Nanobody variants against profilin from Pezizomycotina

Target profilin: MSWQAYVDSSLVGTGHIDKAAIISAAGDSTWAATPGFTLSPDEMKFISAVLGDNGKGSNVDKVFAEGLHVAGQRYVAFNIEGRHVYGRQGKTGVIIVKTTQAILVAHYGENAVAGNSTQTVEALADYLVKAGY

Starting nanobody binder, numbered sequentially along the chain: QVQLQESGGGLVQPGGSLRLSCAASGSFSSILLWGWYRQAPGKQREQVATIFSNGSTDYADSVKGRFTISRDNAKNTVYLQMNSLKPEDTAVYYCNAFFLTTSGRTRASWGQGTQVTVSS

Here is the predicted structure of the unmutated complex.
């Protein structure tokens, strides 16, 4: 499976996402990432745990109290529902969406329209789910 | 909206070959990837081959060396050359595309499927 091509072509290549990673749904391995966009093991495990709380639980409470760390940066989460977490840091932000087998972790920069960035990640997640991933 | 139409399926003996085609029509800016997937009765849909906009390809282990994905960007068409066909390749084959719309959104489209049957 060529996960790096999904990052490079289907996320970054859209122009709506500047950095991205695809990690296992369990949060225990990185399958692909934009060079330099490195999630630590602790970050990946916590992201997986937050998504596992299904929008409410102690991990979700901790995100709202302390923020969400992605690739060494802290984001303020403003939406945690179902399979996704959306966070922001000023004009930039992160979009995190779980599929059947994976978690998509995408960052958008200052010049992005956040709605287009969100739609991009959600559309790829839907595609992967329908494809069995 | 993008519509995908597969063609080239049929009945073939083991060891034979088929070439599937899938043409995209409608309004879009660019295609980010093409895929071929298959589904046999009672089984989950599985990836067969993918070709990305940068030209890189990915294949299921079960078809490596026998199947080749290719594309013609001028015709907005993807192909699957299937050689050395086995009864295990019997399935409905679907093409798909993930693409940018003219408004800059990303979307996917799936074809209706074409039957491939490999039988003596």
């Amino acid at each position: 499976m060529s996960w790096q091509a999904y990052v490079d072509s289907s996320l970054v290549g859209t122009g709506h996402i500047d950095k991205a990673a695809i990690i296992s749904a369990a949060g225990d391995s990185t399958w692909a990432a934009t060079p330099g966009f490195t999630l630590s093991p602790d970050e990946m495990k916590f992201i997986s745990a937050v998504l596992g709380d299904n929008g409410k639980g102690s991990n979700v409470d901790k995100v709202f109290a302390e923020g969400l760390h992605v690739a060494g940066q802290r984001y303020v989460a403003f939406n945690i529902e179902g399979r996704h977490v959306y966070g922001r840091q000023g004009k930039t932000g992160v979009i995190i969406v779980k599929t059947t087998q994976a978690i998509l972790v995408a960052h958008y920069g200052e010049n992005a329209v956040a709605g287009n960035s969100t739609q991009t990640v959600e559309a790829l997640a839907d595609y992967l789910v329908k494809a069995g991933y | 909206q993008v519509q995908l139409q597969e063609s080239g399926g049929g009945l073939v003996q083991p060891g034979g070959s088929l070439r599937l085609s899938c043409a995209a029509s409608g309004s879009f800016s660019s295609i980010l990837l093409w895929g071929w997937y298959r589904q046999a009765p009672g089984k989950q849909r599985e990836q067969v081959a993918t070709i990305f906009s940068n030209g890189s390809t990915d294949y299921a282990d079960s078809v490596k060396g026998r199947f080749t994905i290719s594309r013609d960007n001028a015709k907005n068409t993807v192909y699957l050359q299937m050689n050395s066909l086995k009864p295990e390749d019997t399935a409905v084959y679907y093409c798909n595309a993930f693409f940018l719309t003219t408004s800059g959104r990303t979307r996917a489209s799936w074809g209706q499927g074409t039957q491939v049957t490999v039988s003596s």

All structures and binding effects described here were computed, and none was measured.

Mutant 1. Leu33Phe + Leu100Gln + Arg107Lys was predicted to destabilize the complex greatly, so the starting design remained the reference, the best design so far on which each mutant was built. Binder Leu33 in CDR1 had rested against target Tyr6 and Tyr127, while Leu100 and Arg107 in CDR3 had made little or no contact. The mutant could not be placed reliably, leaving the cause open.

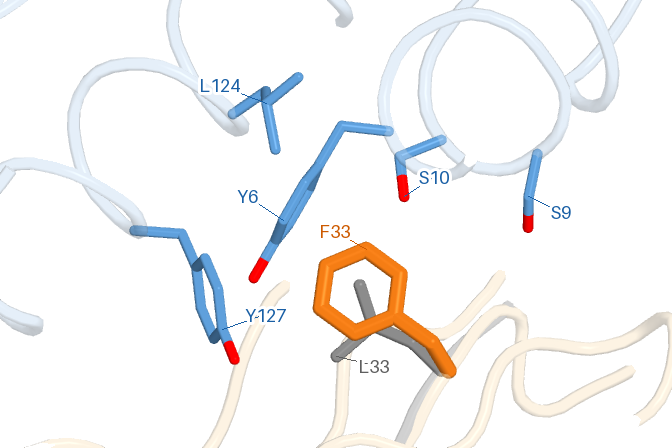
Leu33Phe overlaid on the reference pose near target Tyr6 and Tyr127, with the old side chain gray, the new one orange and target residues blue. These views use one predicted model apiece and draw its polar contacts as dashes; only those that persist from model to model count as bonds in the text.

Mutant 2. Ser56Glu + Thr106Phe was predicted to stabilize the complex and became the reference. In CDR2, the longer Glu56 formed a hydrogen bond to target Ser2, whereas serine had only grazed target Ala5. Binder Phe106 kept the contacts with target Thr14, Gln119 and Thr120 and added His16. Either gain may have outweighed the loss of backbone hydrogen bonds from binder Leu32 and Gly104 to target Ser9 and His16.

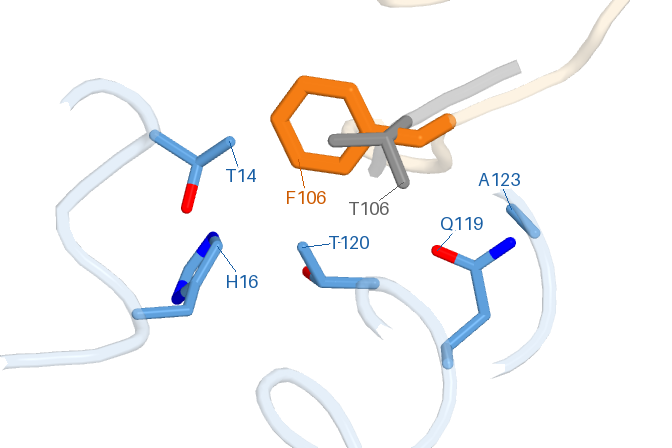
Thr106Phe among target Thr14, His16, Gln119 and Thr120.

Mutant 3. Asn96Tyr + Arg105Phe + Phe106Met was predicted to destabilize the complex severely. In CDR3, Asn96 had hydrogen-bonded to target Tyr127, and Arg105 and Phe106 had both met target Gln119. Rings may fit poorly at 96 or 105, but no dependable model emerged to show this.

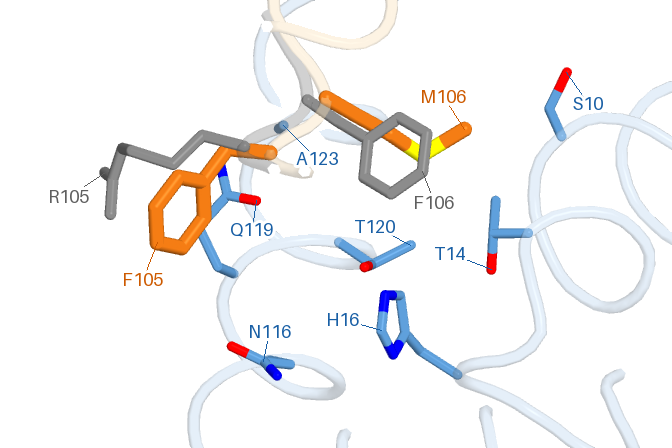
Phe106Met and Arg105Phe on the reference pose, near target His16 and Gln119.

Mutant 4. Leu32Met + Thr50Val + Asp58Lys brought a large predicted destabilization. Binder Leu32 and Thr50 had only brushed the target, but Asp58 in CDR2 had hydrogen-bonded to the backbone of target Met1 and Ser2. Lysine cannot accept hydrogen bonds as a carboxylate does, a plausible cause, although the new arrangement was uncertain.

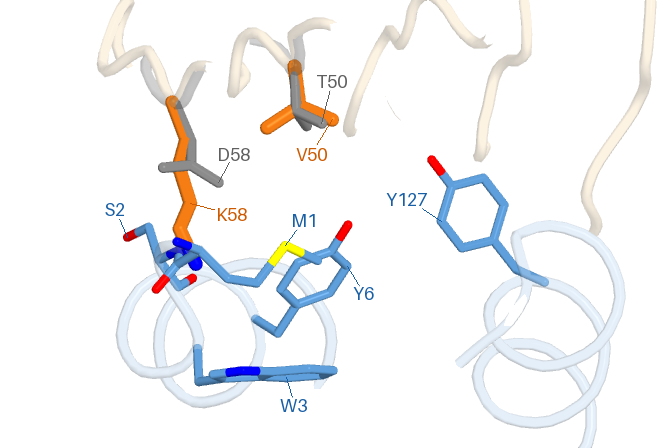
Asp58Lys and Thr50Val on the reference pose, near target Met1, Ser2 and Tyr6.

Mutant 5. Leu33Val + Asp58Tyr + Phe98Asn was predicted to weaken the complex sharply and left its geometry undefined. Phe98 in CDR3 had covered target Ser10, Ala123, Leu124 and Tyr127. A small polar amide probably suited this largely hydrophobic patch poorly, though the other edits also altered contact residues.

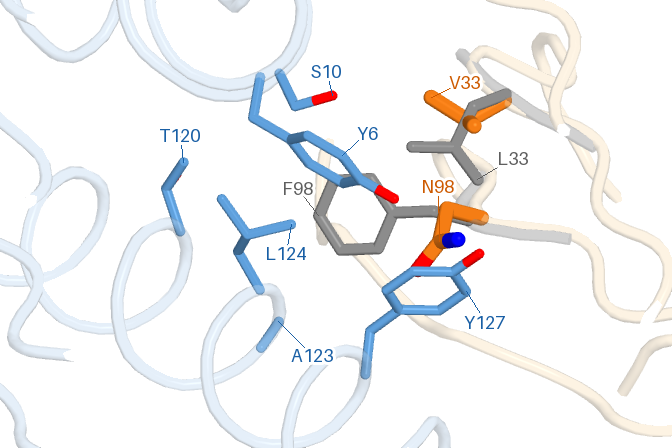
Phe98Asn and Leu33Val on the reference pose, facing target Tyr6, Leu124 and Tyr127.

Mutant 6. Leu33Ile + Phe52Arg + Arg105Lys was strongly destabilizing in the prediction. Phe52 in CDR2 had lain against target Ala5 and Tyr6, where a charged arginine may be a poor substitute for a ring. Without a trustworthy structure, the two conservative edits could not be cleared either.

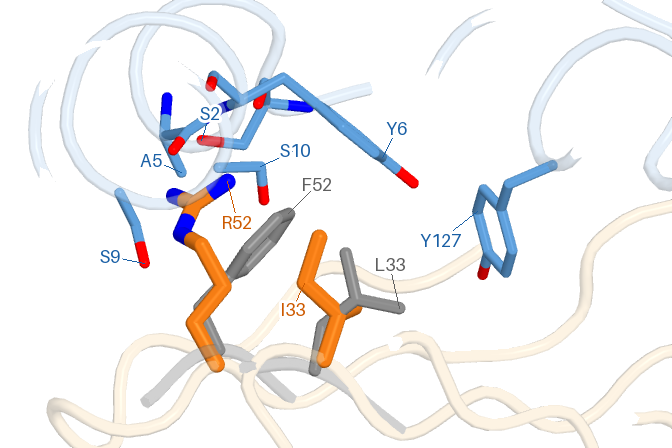
Phe52Arg and Leu33Ile on the reference pose, beside target Ala5, Tyr6 and Tyr127.

Mutant 7. Ser53Lys + Phe98Leu + Phe106Trp was predicted to destabilize the complex heavily. The binder gave up the Ser53 hydroxyl, a hydrogen-bonding partner for target Ser9, and carried less bulk at 98 and more at 106. Its placement was too uncertain to tell which mattered.

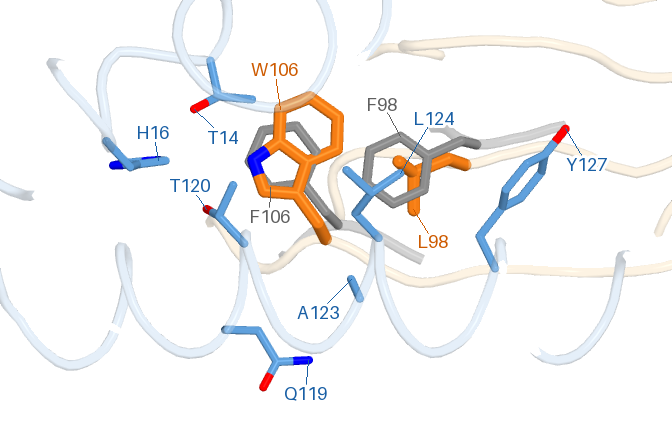
Phe106Trp and Phe98Leu with target His16, Thr120 and Tyr127.

Mutant 8. Gly35Tyr + Phe106Thr left the predicted complex far less stable. Threonine had already been accommodated at binder position 106, which cast suspicion on position 35. Glycine there had just reached target Tyr127, so tyrosine may have lacked room, though no reliable structure confirmed it.

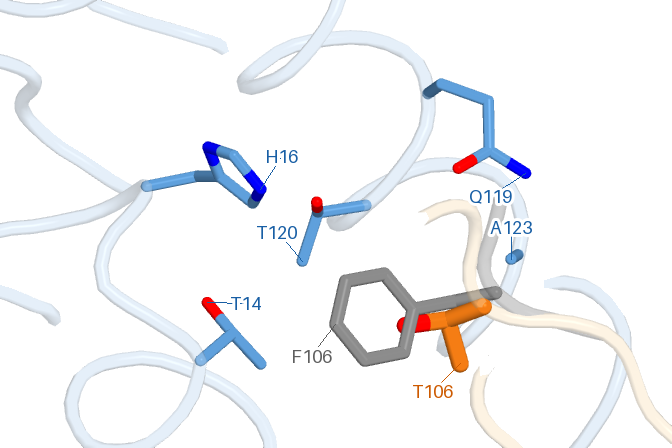
Phe106Thr on the reference pose, near target Thr14, His16 and Thr120.

Mutant 9. Phe52Trp + Arg105Gly was predicted to destabilize the complex greatly, with no clear binding mode. The larger ring may have crowded target Ala5 and Tyr6. Alternatively, glycine may have loosened CDR3 while removing the side chain that had leaned on target Gln119.

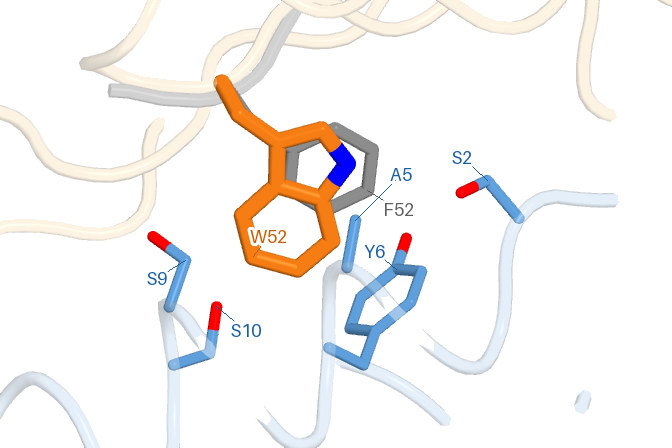
Phe52Trp on the reference pose, beside target Ala5 and Tyr6.

Mutant 10. For Asp58Tyr + Asn96Lys + Arg105Ser, the predicted destabilization was again large. The edits replaced side chains that had hydrogen-bonded to the target's N-terminal backbone and Tyr127, and shortened the one beside target Gln119. Losing these polar anchors could account for the result, but the new contacts could not be established.

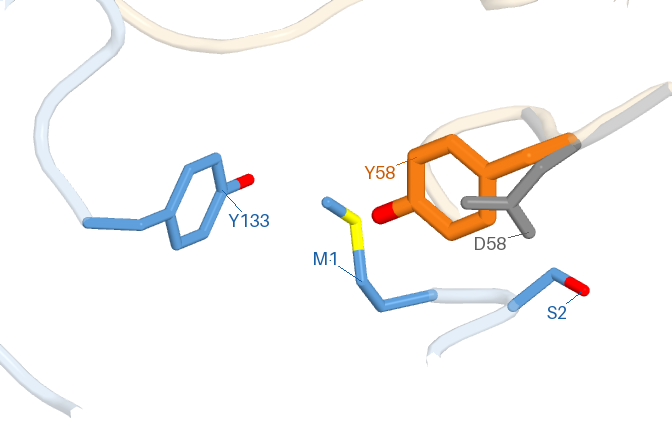
Asp58Tyr on the reference pose, near target Met1, Ser2 and Tyr133.

Mutant 11. Thr50Val + Phe52Ala + Arg105His was predicted to destabilize the complex severely and gave no credible arrangement. Alanine probably could not cover target Ala5 and Tyr6 as binder Phe52 had, although the loss of binder Arg105 again confounded the comparison.

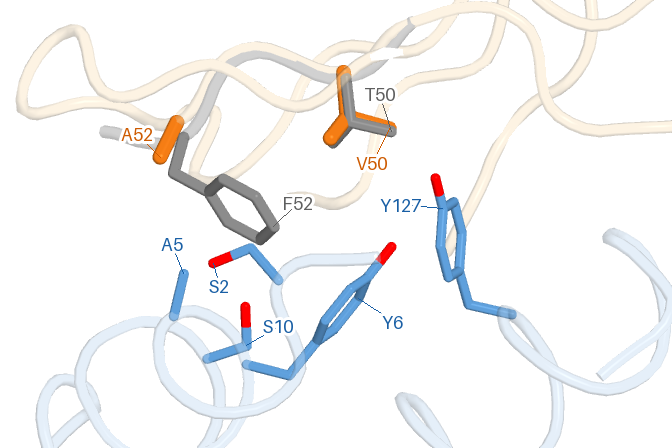
Phe52Ala and Thr50Val on the reference pose, facing target Ala5 and Tyr6.

Mutant 12. Leu33Phe + Leu100Gln + Phe106Ala caused a steep fall in predicted stability. Alanine removed the ring that had met target Thr14, His16 and Thr120, but the other two edits were shared with mutant 1 and were also suspect. No dependable structure was available to separate them.

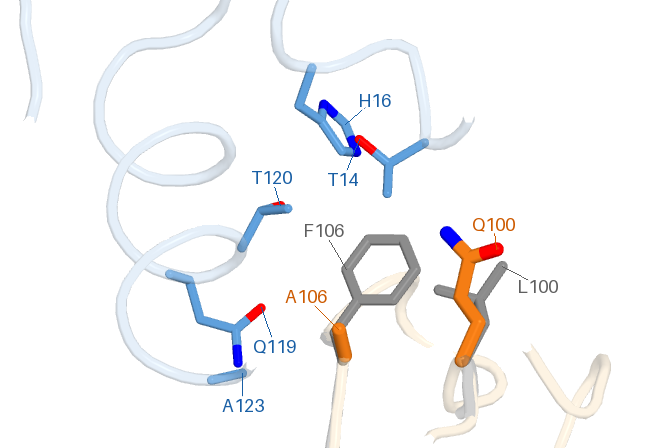
Phe106Ala and Leu100Gln on the reference pose, near target Thr14, His16 and Thr120.

Mutant 13. Phe98Leu + Arg105Gly was predicted to destabilize the complex strongly. Both edits trimmed CDR3 side chains lying along the target helix that carries Gln119 and Tyr127. Reduced packing or a floppier loop might explain why the binder found no well-defined position.

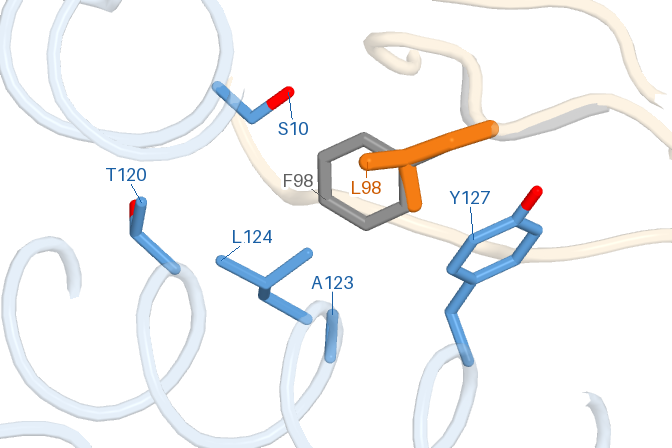
Phe98Leu with target Ser10, Ala123, Leu124 and Tyr127.

Mutant 14. Phe98Leu + Phe106Thr + Arg107Glu was predicted to stabilize the complex and replaced mutant 2 as the reference. Binder Leu98 retained only target Tyr127, while binder Thr106 kept the backbone bond to target Gln119 and leaned on target Ala123. The backbone bonds from binder Leu32 and Gly104 returned, and binder Leu100 settled against target Thr14. Binder Glu107 had no steady partner, so contacts did not explain its role. Tolerance of leucine at 98 here pointed toward Arg105Gly as the trouble in mutant 13.

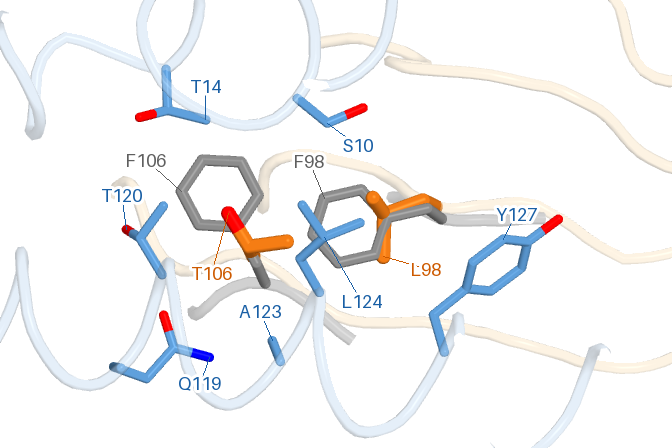
Phe106Thr and Phe98Leu beside target Gln119, Ala123 and Tyr127.

Mutant 15. Thr57Ile + Leu98Phe + Thr106Leu was predicted to destabilize the complex greatly relative to this new reference. Binder Thr57 had made no lasting contact, and phenylalanine had fitted at 98 before. Leucine at 106 may have sat badly beside target Gln119 and Ala123, but the model was too uncertain to say.

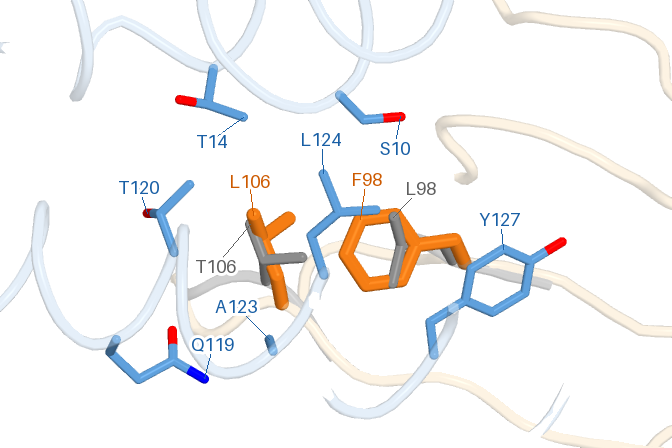
Thr106Leu and Leu98Phe with target Gln119, Ala123 and Tyr127.

Mutant 16. Leu98Phe + Leu100Gln produced a large predicted destabilization. Yet binder Phe98 regained its broad patch, and binder Gln100 hydrogen-bonded to the backbone of target Thr14, while binder Thr106 lost its contact with target Ala123. These contacts did not explain so large a drop. One possibility was the cost of stripping water from a polar amide at 100.

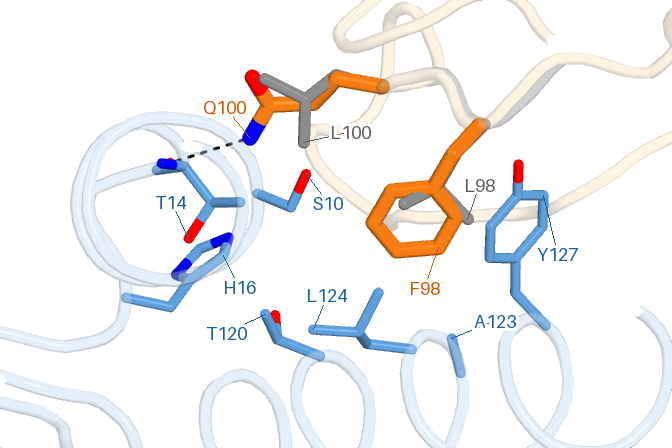
Leu98Phe and Leu100Gln near target Thr14, Leu124 and Tyr127.

Mutant 17. Leu32Gly + Asp58Glu + Leu100Ile was predicted to destabilize the complex sharply. The binder adopted a different pose, with its Glu58 against target Gly90 and Lys91 instead of Met1 and Ser2, and its Gly32 and Ile100 skimming the region around target Asn79. Preserving the charge at 58 was not enough to hold the original site in this combination.

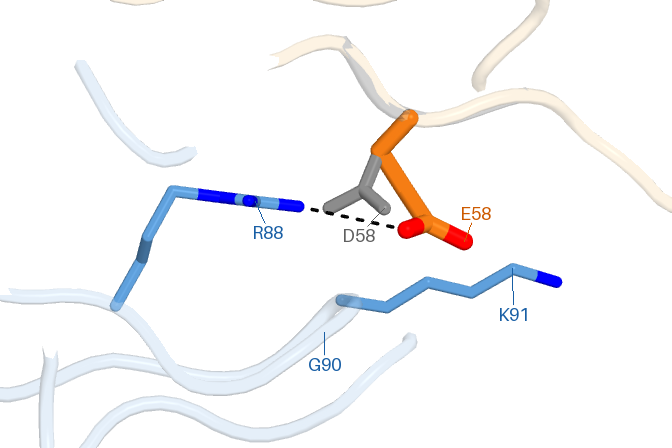
Asp58Glu near target Arg88, Gly90 and Lys91, with the old binder overlaid on the new pose.

Mutant 18. Leu33Phe + Leu98Phe + Thr106Ala was predicted to stabilize the complex relative to mutant 14 and was kept. Binder Phe33 held target Tyr6 and Tyr127 and also reached Ser10 and Leu124, while binder Phe98 again covered target Ser10, Ala123, Leu124 and Tyr127. Together the rings plausibly filled the surface between the target helices better than leucines had. Binder Ala106 preserved the backbone bond to target Gln119, although binder Ser53 lost its bond to target Ser9.

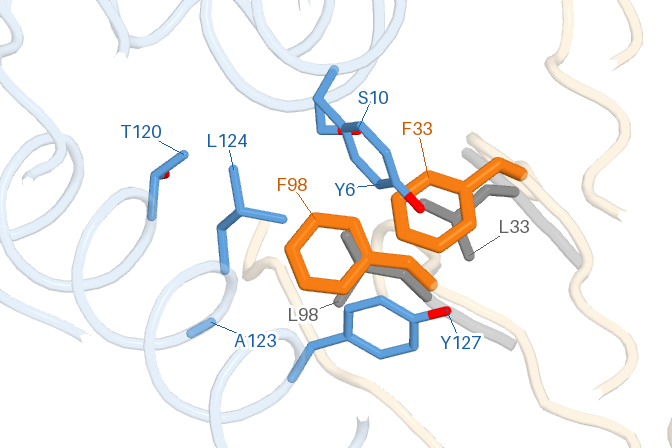
Leu33Phe and Leu98Phe against target Tyr6, Ser10, Leu124 and Tyr127.

The best design overall was mutant 18: QVQLQESGGGLVQPGGSLRLSCAASGSFSSILFWGWYRQAPGKQREQVATIFSNGETDYADSVKGRFTISRDNAKNTVYLQMNSLKPEDTAVYYCNAFFLTTSGRAEASWGQGTQVTVSS

It differed from the start by Leu33Phe + Ser56Glu + Thr106Ala + Arg107Glu, and its confidently modelled complex was predicted to be far more stable.

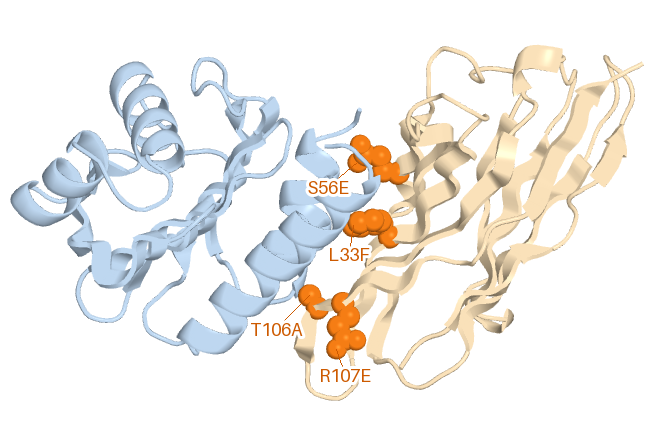
The final complex, with the target pale blue, the binder pale orange and side chains that differ from the start as orange spheres.

The predictions favored an aromatic binder surface over the target's helices: Phe33 and Phe98 around target Ser10, Leu124 and Tyr127, Phe52 on target Ala5 and Tyr6, and framework Tyr37 and Trp110 by target Ala131. Around it they favored hydrogen-bonding side chains, with binder Glu56 and Asp58 at target Ser2 and binder Asn96 at target Tyr127. In CDR3, they favored keeping Leu100 against target Thr14 and Arg105 against target Gln119. Binder positions 104 and 106 hydrogen-bonded through the backbone, and 106 accepted threonine, phenylalanine or alanine in suitable combinations.

The predictions disfavored every mutant that replaced binder Phe52, Asp58, Asn96, Leu100 or Arg105, as well as those with tyrosine at 35 or asparagine at 98. Because edits always came in groups, these are cautions and not verdicts on single residues: Leu33Phe appeared in two poorly ranked mutants, both carrying Leu100Gln, and also in the best design.